The binder covers a patch of the transcriptional activator HlyU from Phreatobacter stygius where a loop and a strand lie beside a helix, presenting both hydrophobic and charged side chains.

Target sequence: MSFLKSLFGRRAASEEAKAPDPAHALEYKGFVIRATPFKNEGQFQTAGSIEKEIDGVRQEHKFLRADRHASFEDAVTFSLSKGRQIIDEQGDRVFR

Starting nanobody: EVQLVESGGGLVQAGGSLRLSCVASGISISNKLFAWYRQPPGNERDWVATIFEDDTNYADSVKGRFTVSRDNAKNTLYLQMNSLEPEDTATYYCWDIPNKIWGQGTLVTVSS

The two are predicted to dock like this:
């Protein structure tokens, strides 16, 4: 029962969390920025994550901005630019 | 009208090198998000690399062997492919992510 429950529970969780498209990610100053904009009321909202492995541990900072865009691809581009800006301002402190 | 034309493909021996070109018209490649994809015979297109301004990302299978670059004066993207393996055999496409435009591609065949 626990094996089957774990399998089905994990699959259900995976269906809600889509893997980010690797074509929408960049390496920047030792970090990885992933753009993950989402549809909200007919527009696409700026969103993404900043990741880095520090001392063997994967660190992640998720960000969201109020900016909305008519196209998904514009939101991707803007999200990548915001990720770079956050890294420039905070560096590793973004994880604290 | 945005148009992308790939070139530079051909037959090359394993361990060899090849440089692909993607000439863009109707759009500037500077400050834009572009990708290289490849489609092996009988398979789906696989992501190879992304470039946005000076920042890049590569698929694990090509990292360290492939390099994306651009020449803004020629409005051209490049894919430098080194240490080629038979598994790199595919039709290579550049892809304008914002406009979702593919070219016809350029065939790379890597022989053993």
């Amino acid at each position: 029962m626990s094996f089957l429950k774990s399998l089905f529970g994990r699959r259900a969780a995976s269906e809600e969390a889509k893997a980010p498209d690797p074509a929408h990610a960049l390496e920047y100053k030792g970090f990885v920025i992933r753009a993950t904009p989402f549809k909200n009321e007919g527009q696409f909202q700026t969103a993404g994550s900043i990741e880095k492995e520090i001392d063997g541990v994967r660190q992640e900072h998720k960000f969201l901005r109020a900016d909305r865009h008519a196209s998904f691809e514009d939101a991707v581009t803007f999200s990548l630019s915001k990720g770079r800006q956050i890294i420039d301002e905070q560096g590793d402190r973004v994880f604290r | 009208e945005v148009q992308l034309v790939e070139s530079g493909g051909g037959l090359v021996q394993a361990g060899g090198s090849l440089r692909l070109s993607c000439v863009a018209s109707g759009i500037s490649i500077s400050n834009k998000l572009f990708a290289w994809y490849r489609q092996p015979p009988g398979n789906e297109r696989d992501w190879v690399a992304t470039i946005f301004e000076d920042d890049t990302n590569y698929a694990d299978s090509v990292k360290g062997r492939f390099t994306v670059s651009r020449d803004n004066a020629k409005n051209t993207l490049y894919l430098q492919m080194n240490s080629l393996e038979p598994e790199d055999t595919a039709t290579y496409y550049c892809w304008d992510i914002p406009n979702k435009i593919w070219g016809q591609g350029t065939l790379v065949t890597v022989s053993s």

Numbering runs sequentially along each chain, with no antibody scheme. Every structure and binding outcome here is computed, not measured. Each candidate carries mutations in the binder and is compared with the parent, the best design so far.

## Candidate 1

Is binding better after p.Lys100Trp, or not?

Prediction: Not. It is far worse. In CDR3, Lys100 rests against the target's Glu73; with tryptophan, no reliable complex emerges. A bulky, neutral ring may suit this acidic spot poorly.

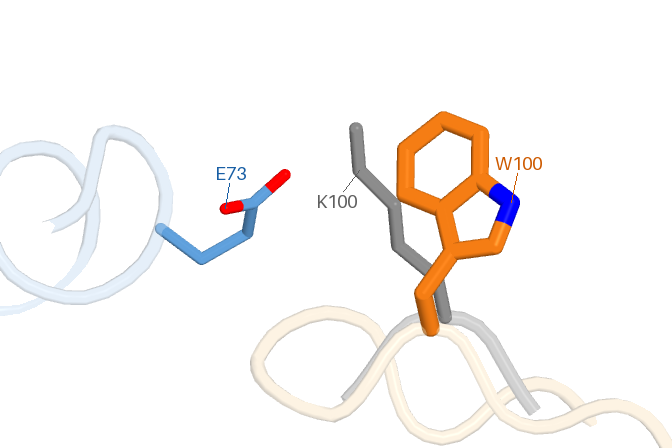
p.Lys100Trp beside target Glu73, overlaid on the parent's pose, with the old side chain gray, the new orange and target residues blue. The close-ups each come from a single predicted structure, whose polar contacts are dashed; only those that persist from model to model count as bonds in the text.

## Candidate 2

Is binding gained or reduced with p.Phe52Tyr, p.Asn57Leu, p.Ile97Thr and p.Pro98Asp?

Prediction: Greatly reduced, and the binder's placement becomes uncertain. The parent's Phe52, in CDR2, contacts target Leu26, Thr77, Leu80 and Arg84. An added hydroxyl could be unwelcome there, as could aspartate near target Glu73, but no mutation is isolated.

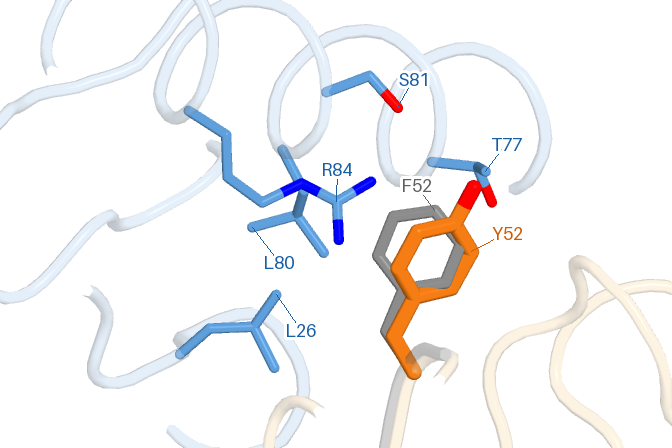
p.Phe52Tyr near target Leu26, Thr77 and Leu80, overlaid on the parent's pose.

## Candidate 3

Does p.Asp55Leu leave binding increased, decreased or unchanged?

Prediction: Increased. In CDR2, Asp55 lies against target Leu26 and Tyr28 and forms a salt bridge with Arg84. Leucine touches all three, probably suiting the hydrophobic pair better. The binder's Asp54 takes over the bridge, while Phe52 loses contact with Arg84. This becomes the parent.

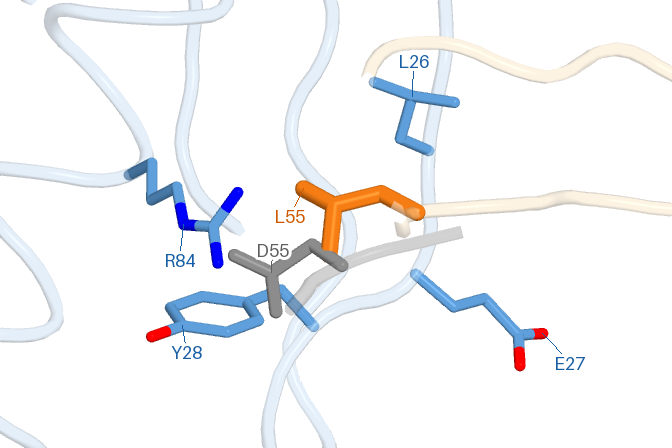
p.Asp55Leu with target Leu26, Tyr28 and Arg84.

## Candidate 4

Is the binder worse than its parent after p.Glu53Leu?

Prediction: Yes, it binds worse. Glu53 pairs with the target's Arg84, whereas leucine finds no lasting contact. The lost salt bridge is the likely cost in this parent.

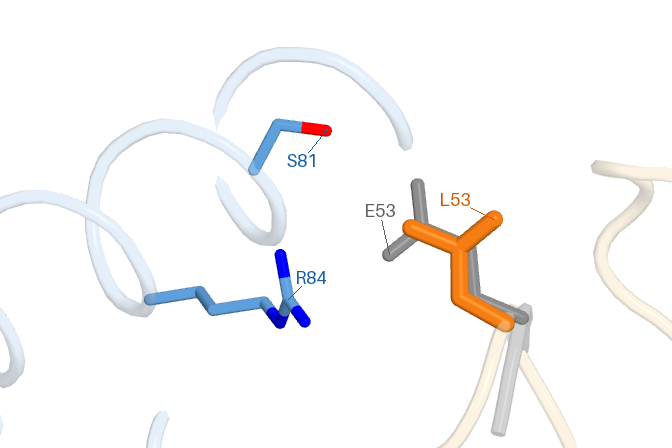
p.Glu53Leu near target Ser81 and Arg84.

## Candidate 5

Do p.Leu33Gly, p.Phe52Leu, p.Leu55Phe and p.Lys100Arg improve binding, or not?

Prediction: Not. It is much worse, with no dependable pose. Glycine removes the CDR1 side chain that meets target Val76 and Leu80, while positions 52 and 55 change shape over Leu26. Several may contribute.

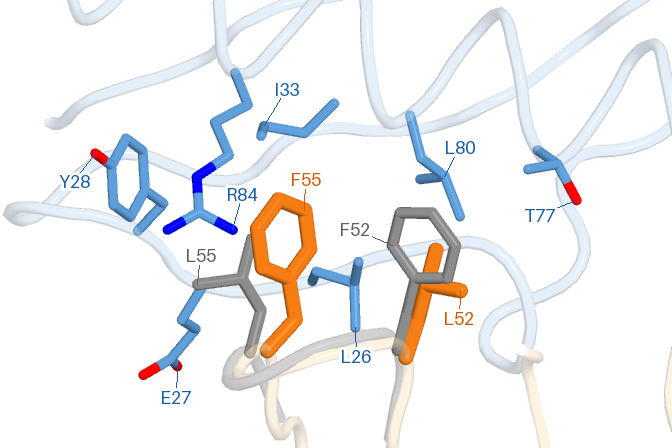
p.Leu55Phe and p.Phe52Leu near target Leu26, Tyr28 and Leu80, overlaid on the parent's pose.

## Candidate 6

Is binding gained or reduced with p.Thr50Val, p.Asp54Tyr, p.Asn57Leu and p.Pro98Gly?

Prediction: Sharply reduced. The binder's Thr50 and Asn57 hydrogen-bond to the backbone of target Ala23 and Ala25, which valine and leucine side chains cannot do. Both salt bridges to Arg84 also vanish. New packing, including Tyr54 against target Tyr28, apparently fails to compensate.

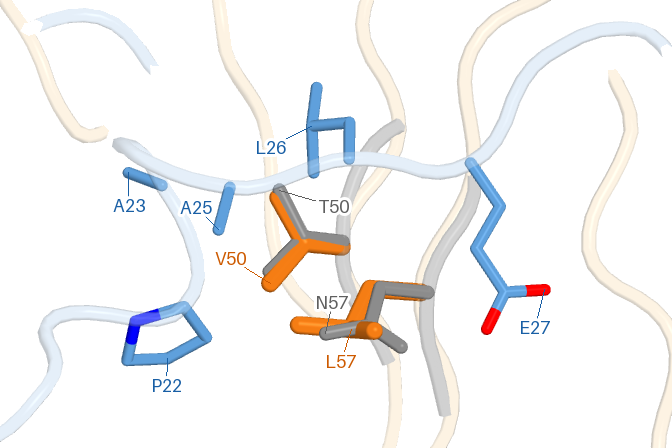
p.Asn57Leu and p.Thr50Val near target Pro22, Ala23 and Ala25, with the parent overlaid on the new pose.

## Candidate 7

Classify the effect of p.Glu53Asp, p.Asp54Asn, p.Asn57Ile and p.Ile97Val on binding: increased, decreased or unchanged?

Prediction: Greatly decreased, leaving the binding geometry unresolved. One acid facing target Arg84 is shortened, the other is neutralized, and position 57 loses the amide that bonds to Ala25. Their separate effects are unknown.

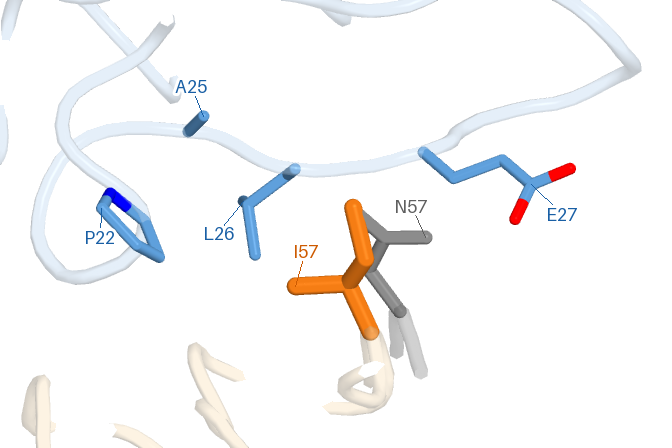
p.Asn57Ile near target Pro22, Ala25 and Leu26.

## Candidate 8

Does p.Phe52Ile make a worse binder than the parent?

Prediction: Yes, far worse. Phe52 spans target Leu26, Thr77 and Leu80, and isoleucine yields no convincing complex. Both are hydrophobic, so size or shape probably matters.

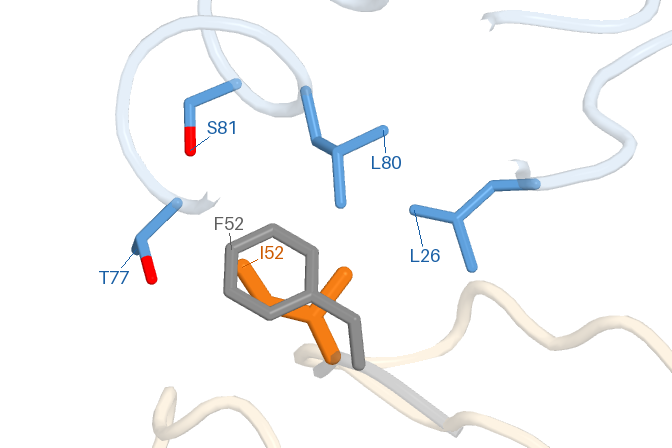
p.Phe52Ile with target Leu26, Thr77 and Leu80.

## Candidate 9

Is binding better after p.Leu55Val, or not?

Prediction: Not. It is much worse. Valine touches the same target residues as leucine: Leu26, Tyr28 and Arg84. The contacts do not explain the drop, though branching closer to the backbone may fit poorly.

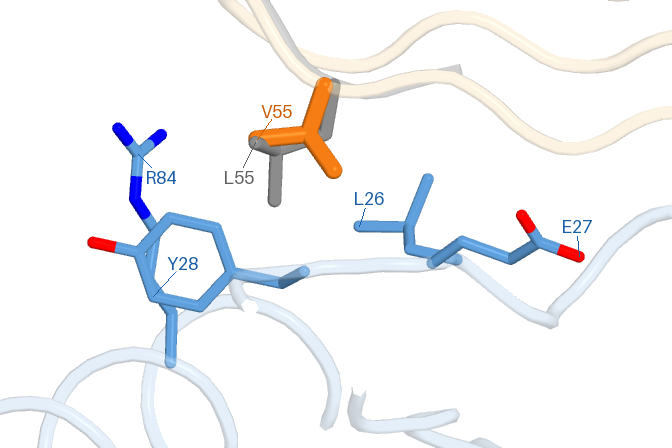
p.Leu55Val with target Leu26, Tyr28 and Arg84.

## Candidate 10

Is binding gained or reduced with p.Phe52Leu, p.Leu55Met, p.Asn57Leu and p.Pro98Ile?

Prediction: Reduced. All four positions keep their packing partners, but the hydrogen bonds to target Ala23 and Ala25 disappear, along with the salt bridge from framework Lys63 to target Glu27. These polar losses may account for the decline.

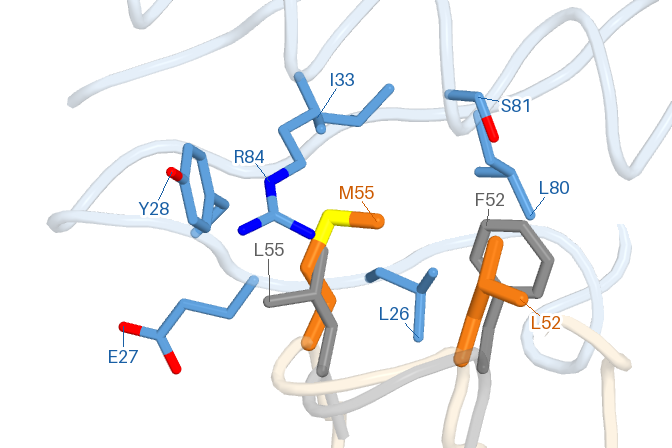
p.Leu55Met and p.Phe52Leu near target Leu26, Tyr28 and Leu80.

## Candidate 11

Do p.Leu33Lys, p.Thr50Arg, p.Asp54Thr and p.Thr56Arg leave binding increased, decreased or unchanged?

Prediction: Steeply decreased, with no trustworthy placement. Lysine brings charge to target Val76 and Leu80, a long arginine replaces the threonine bonded to Ala23, and an acidic partner of Arg84 goes. Any could be responsible.

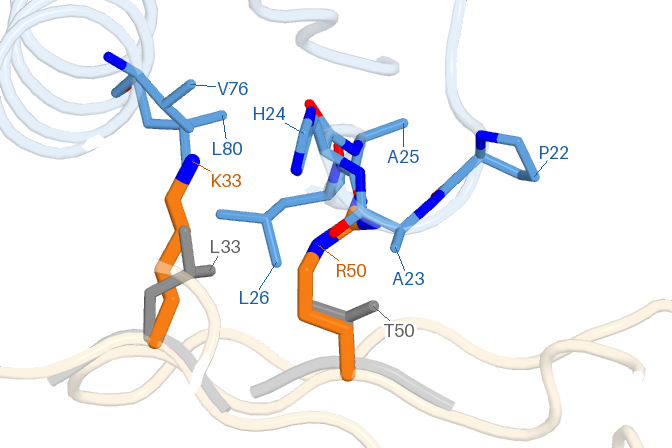
p.Leu33Lys and p.Thr50Arg near target Ala23, Val76 and Leu80, overlaid on the parent's pose.

## Candidate 12

Is the binder worse than its parent after p.Leu55Ala?

Prediction: Yes, it binds worse. Alanine keeps target Leu26 and Tyr28 but no longer reaches Arg84, which the binder's Phe52 and Glu53 now lean against. Alanine costs less than valine, so size alone cannot explain this position.

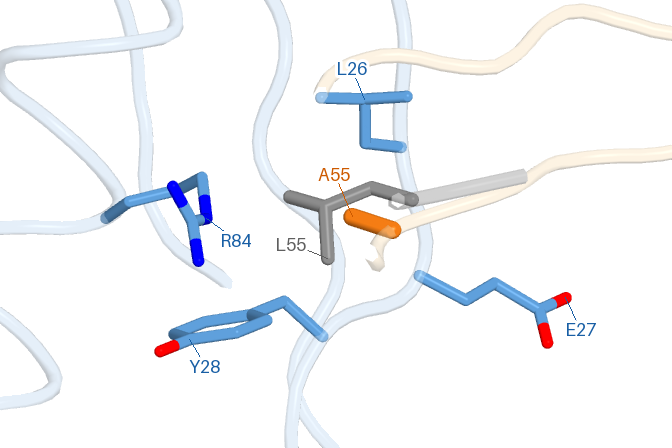
p.Leu55Ala with target Leu26, Tyr28 and Arg84.

## Candidate 13

Does p.Asn57Leu alone improve binding, or not?

Prediction: Not. It is far worse, and no clear pose forms. Asn57 touches target Ala25 and Leu26 and bonds to the Ala25 backbone. Leucine keeps similar bulk beside that polar backbone without offering a hydrogen bond, plausibly a poor trade.

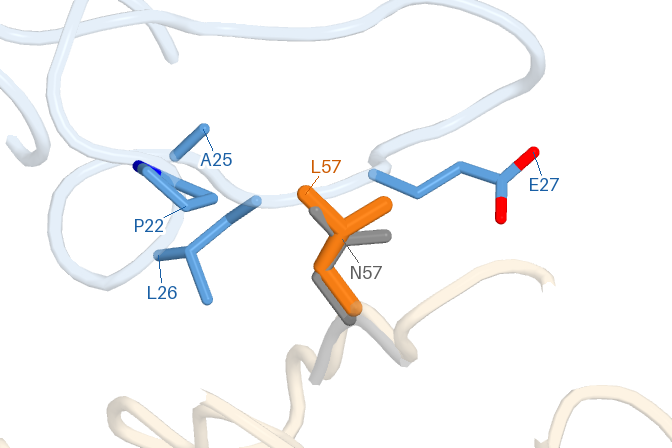
p.Asn57Leu near target Ala25 and Leu26.

## Candidate 14

Is binding gained or reduced with p.Phe52Ser?

Prediction: Heavily reduced, with the complex left ill-defined. Small, polar serine presumably cannot cover target Leu26, Thr77 and Leu80 as the ring does.

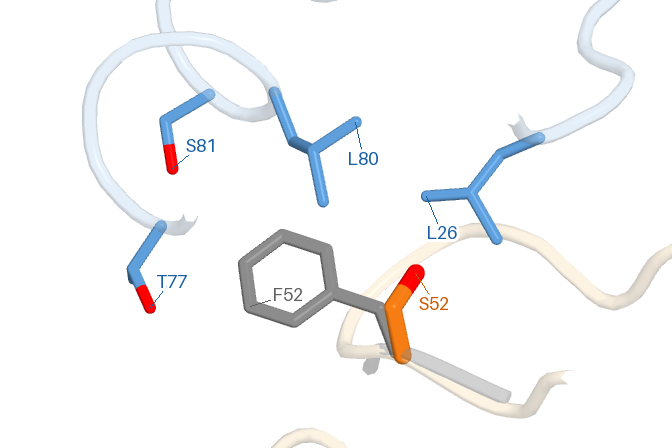
p.Phe52Ser near target Leu26, Thr77 and Leu80, overlaid on the parent's pose.

## Candidate 15

Classify the effect of p.Pro98Lys on binding: increased, decreased or unchanged?

Prediction: Increased. In CDR3, Pro98 sits against target Glu73, whereas lysine forms a salt bridge with Asp74. A long, positive side chain seems to complement this acidic stretch of helix. This becomes the parent.

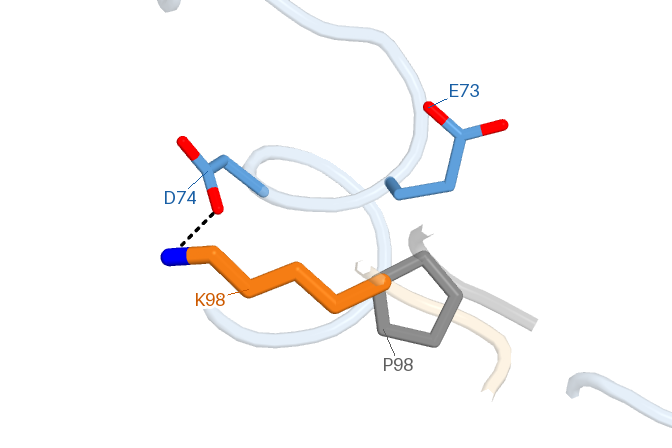
p.Pro98Lys with target Glu73 and Asp74.

## Candidate 16

Does p.Lys32His make a worse binder than the parent?

Prediction: Yes, it binds worse. Neither side chain at this CDR1 position holds a stable target contact. The binder's Ile97 newly touches target Glu73, but the contacts leave the decline unexplained.

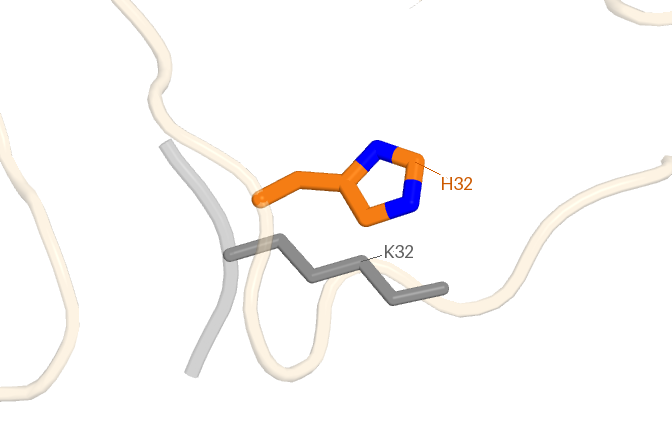
p.Lys32His, with no target residue close enough to draw.

## Candidate 17

Is binding better after p.Lys32His, p.Glu53Leu, p.Asn57Gly and p.Ile97Leu, or not?

Prediction: Better, yes. Position 97 moves from target His24 to Glu73 and Val76, and the binder's Leu55 adds Ile33 and Leu80 to its partners. Leu53 gives up the Arg84 bridge, Gly57 gives up the Ala25 hydrogen bond, and His32 stays clear of the target. The binder's Leu33, Thr50 and Phe52 also shed some packing.

Glycine may let CDR2 settle differently, but no single mutation can take the credit. Since p.Lys32His and p.Glu53Leu each lower predicted binding alone, the combination likely matters. All four are kept.

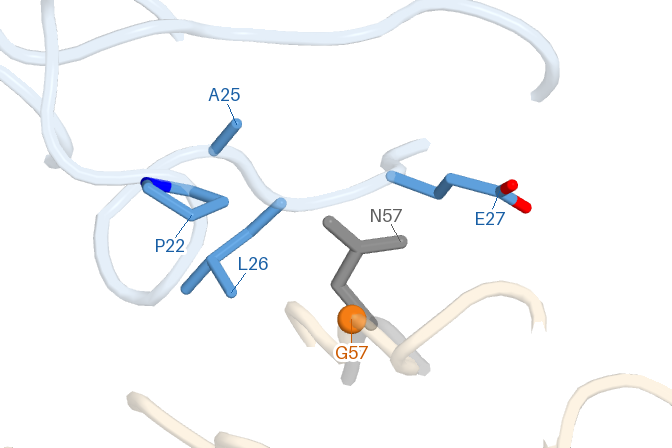
p.Asn57Gly near target Ala25 and Leu26.

## What the target favors

Candidate 17 is the best design overall, carrying its own mutations plus p.Asp55Leu and p.Pro98Lys. It has a confidently modelled interface and is predicted to bind far better than the start.

Final sequence: EVQLVESGGGLVQAGGSLRLSCVASGISISNHLFAWYRQPPGNERDWVATIFLDLTGYADSVKGRFTVSRDNAKNTLYLQMNSLEPEDTATYYCWDLKNKIWGQGTLVTVSS

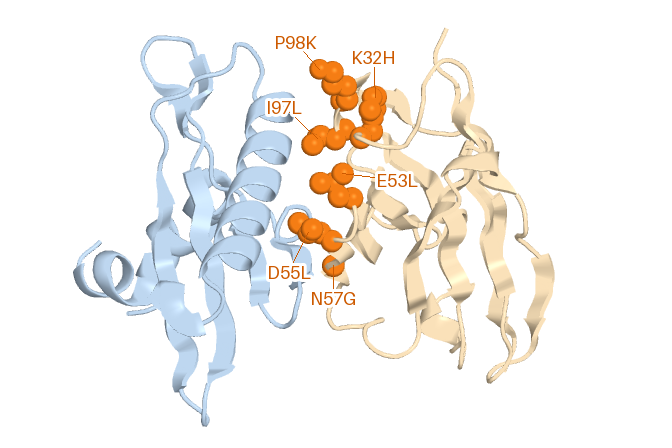
The final complex, with the target pale blue, the binder pale orange and side chains that differ from the start as orange spheres.

The predictions favor a hydrophobic center in CDR2: Phe52 against target Thr77 and Leu80, and Leu55 among Leu26, Tyr28, Ile33, Leu80 and Arg84. Around it they favor complementary charges, with binder Asp54 facing Arg84, Lys63 facing Glu27, Lys98 facing Asp74 and Lys100 beside Glu73.

Along the target's loop and strand, the best model retains binder Trp47 over Pro22 and Ala23, the Thr50 hydrogen bond to Ala23, and a backbone bond from Thr56 to Glu27. Its Leu97 covers target Glu73 and Val76, although that mutation is never tested alone.

The predictions argue against isoleucine or serine at binder position 52, aspartate, valine or alanine at 55, and tryptophan at 100. At 57 they disfavor leucine and accept asparagine or, in the final combination, glycine. They support His32 and Leu53 only within that combination.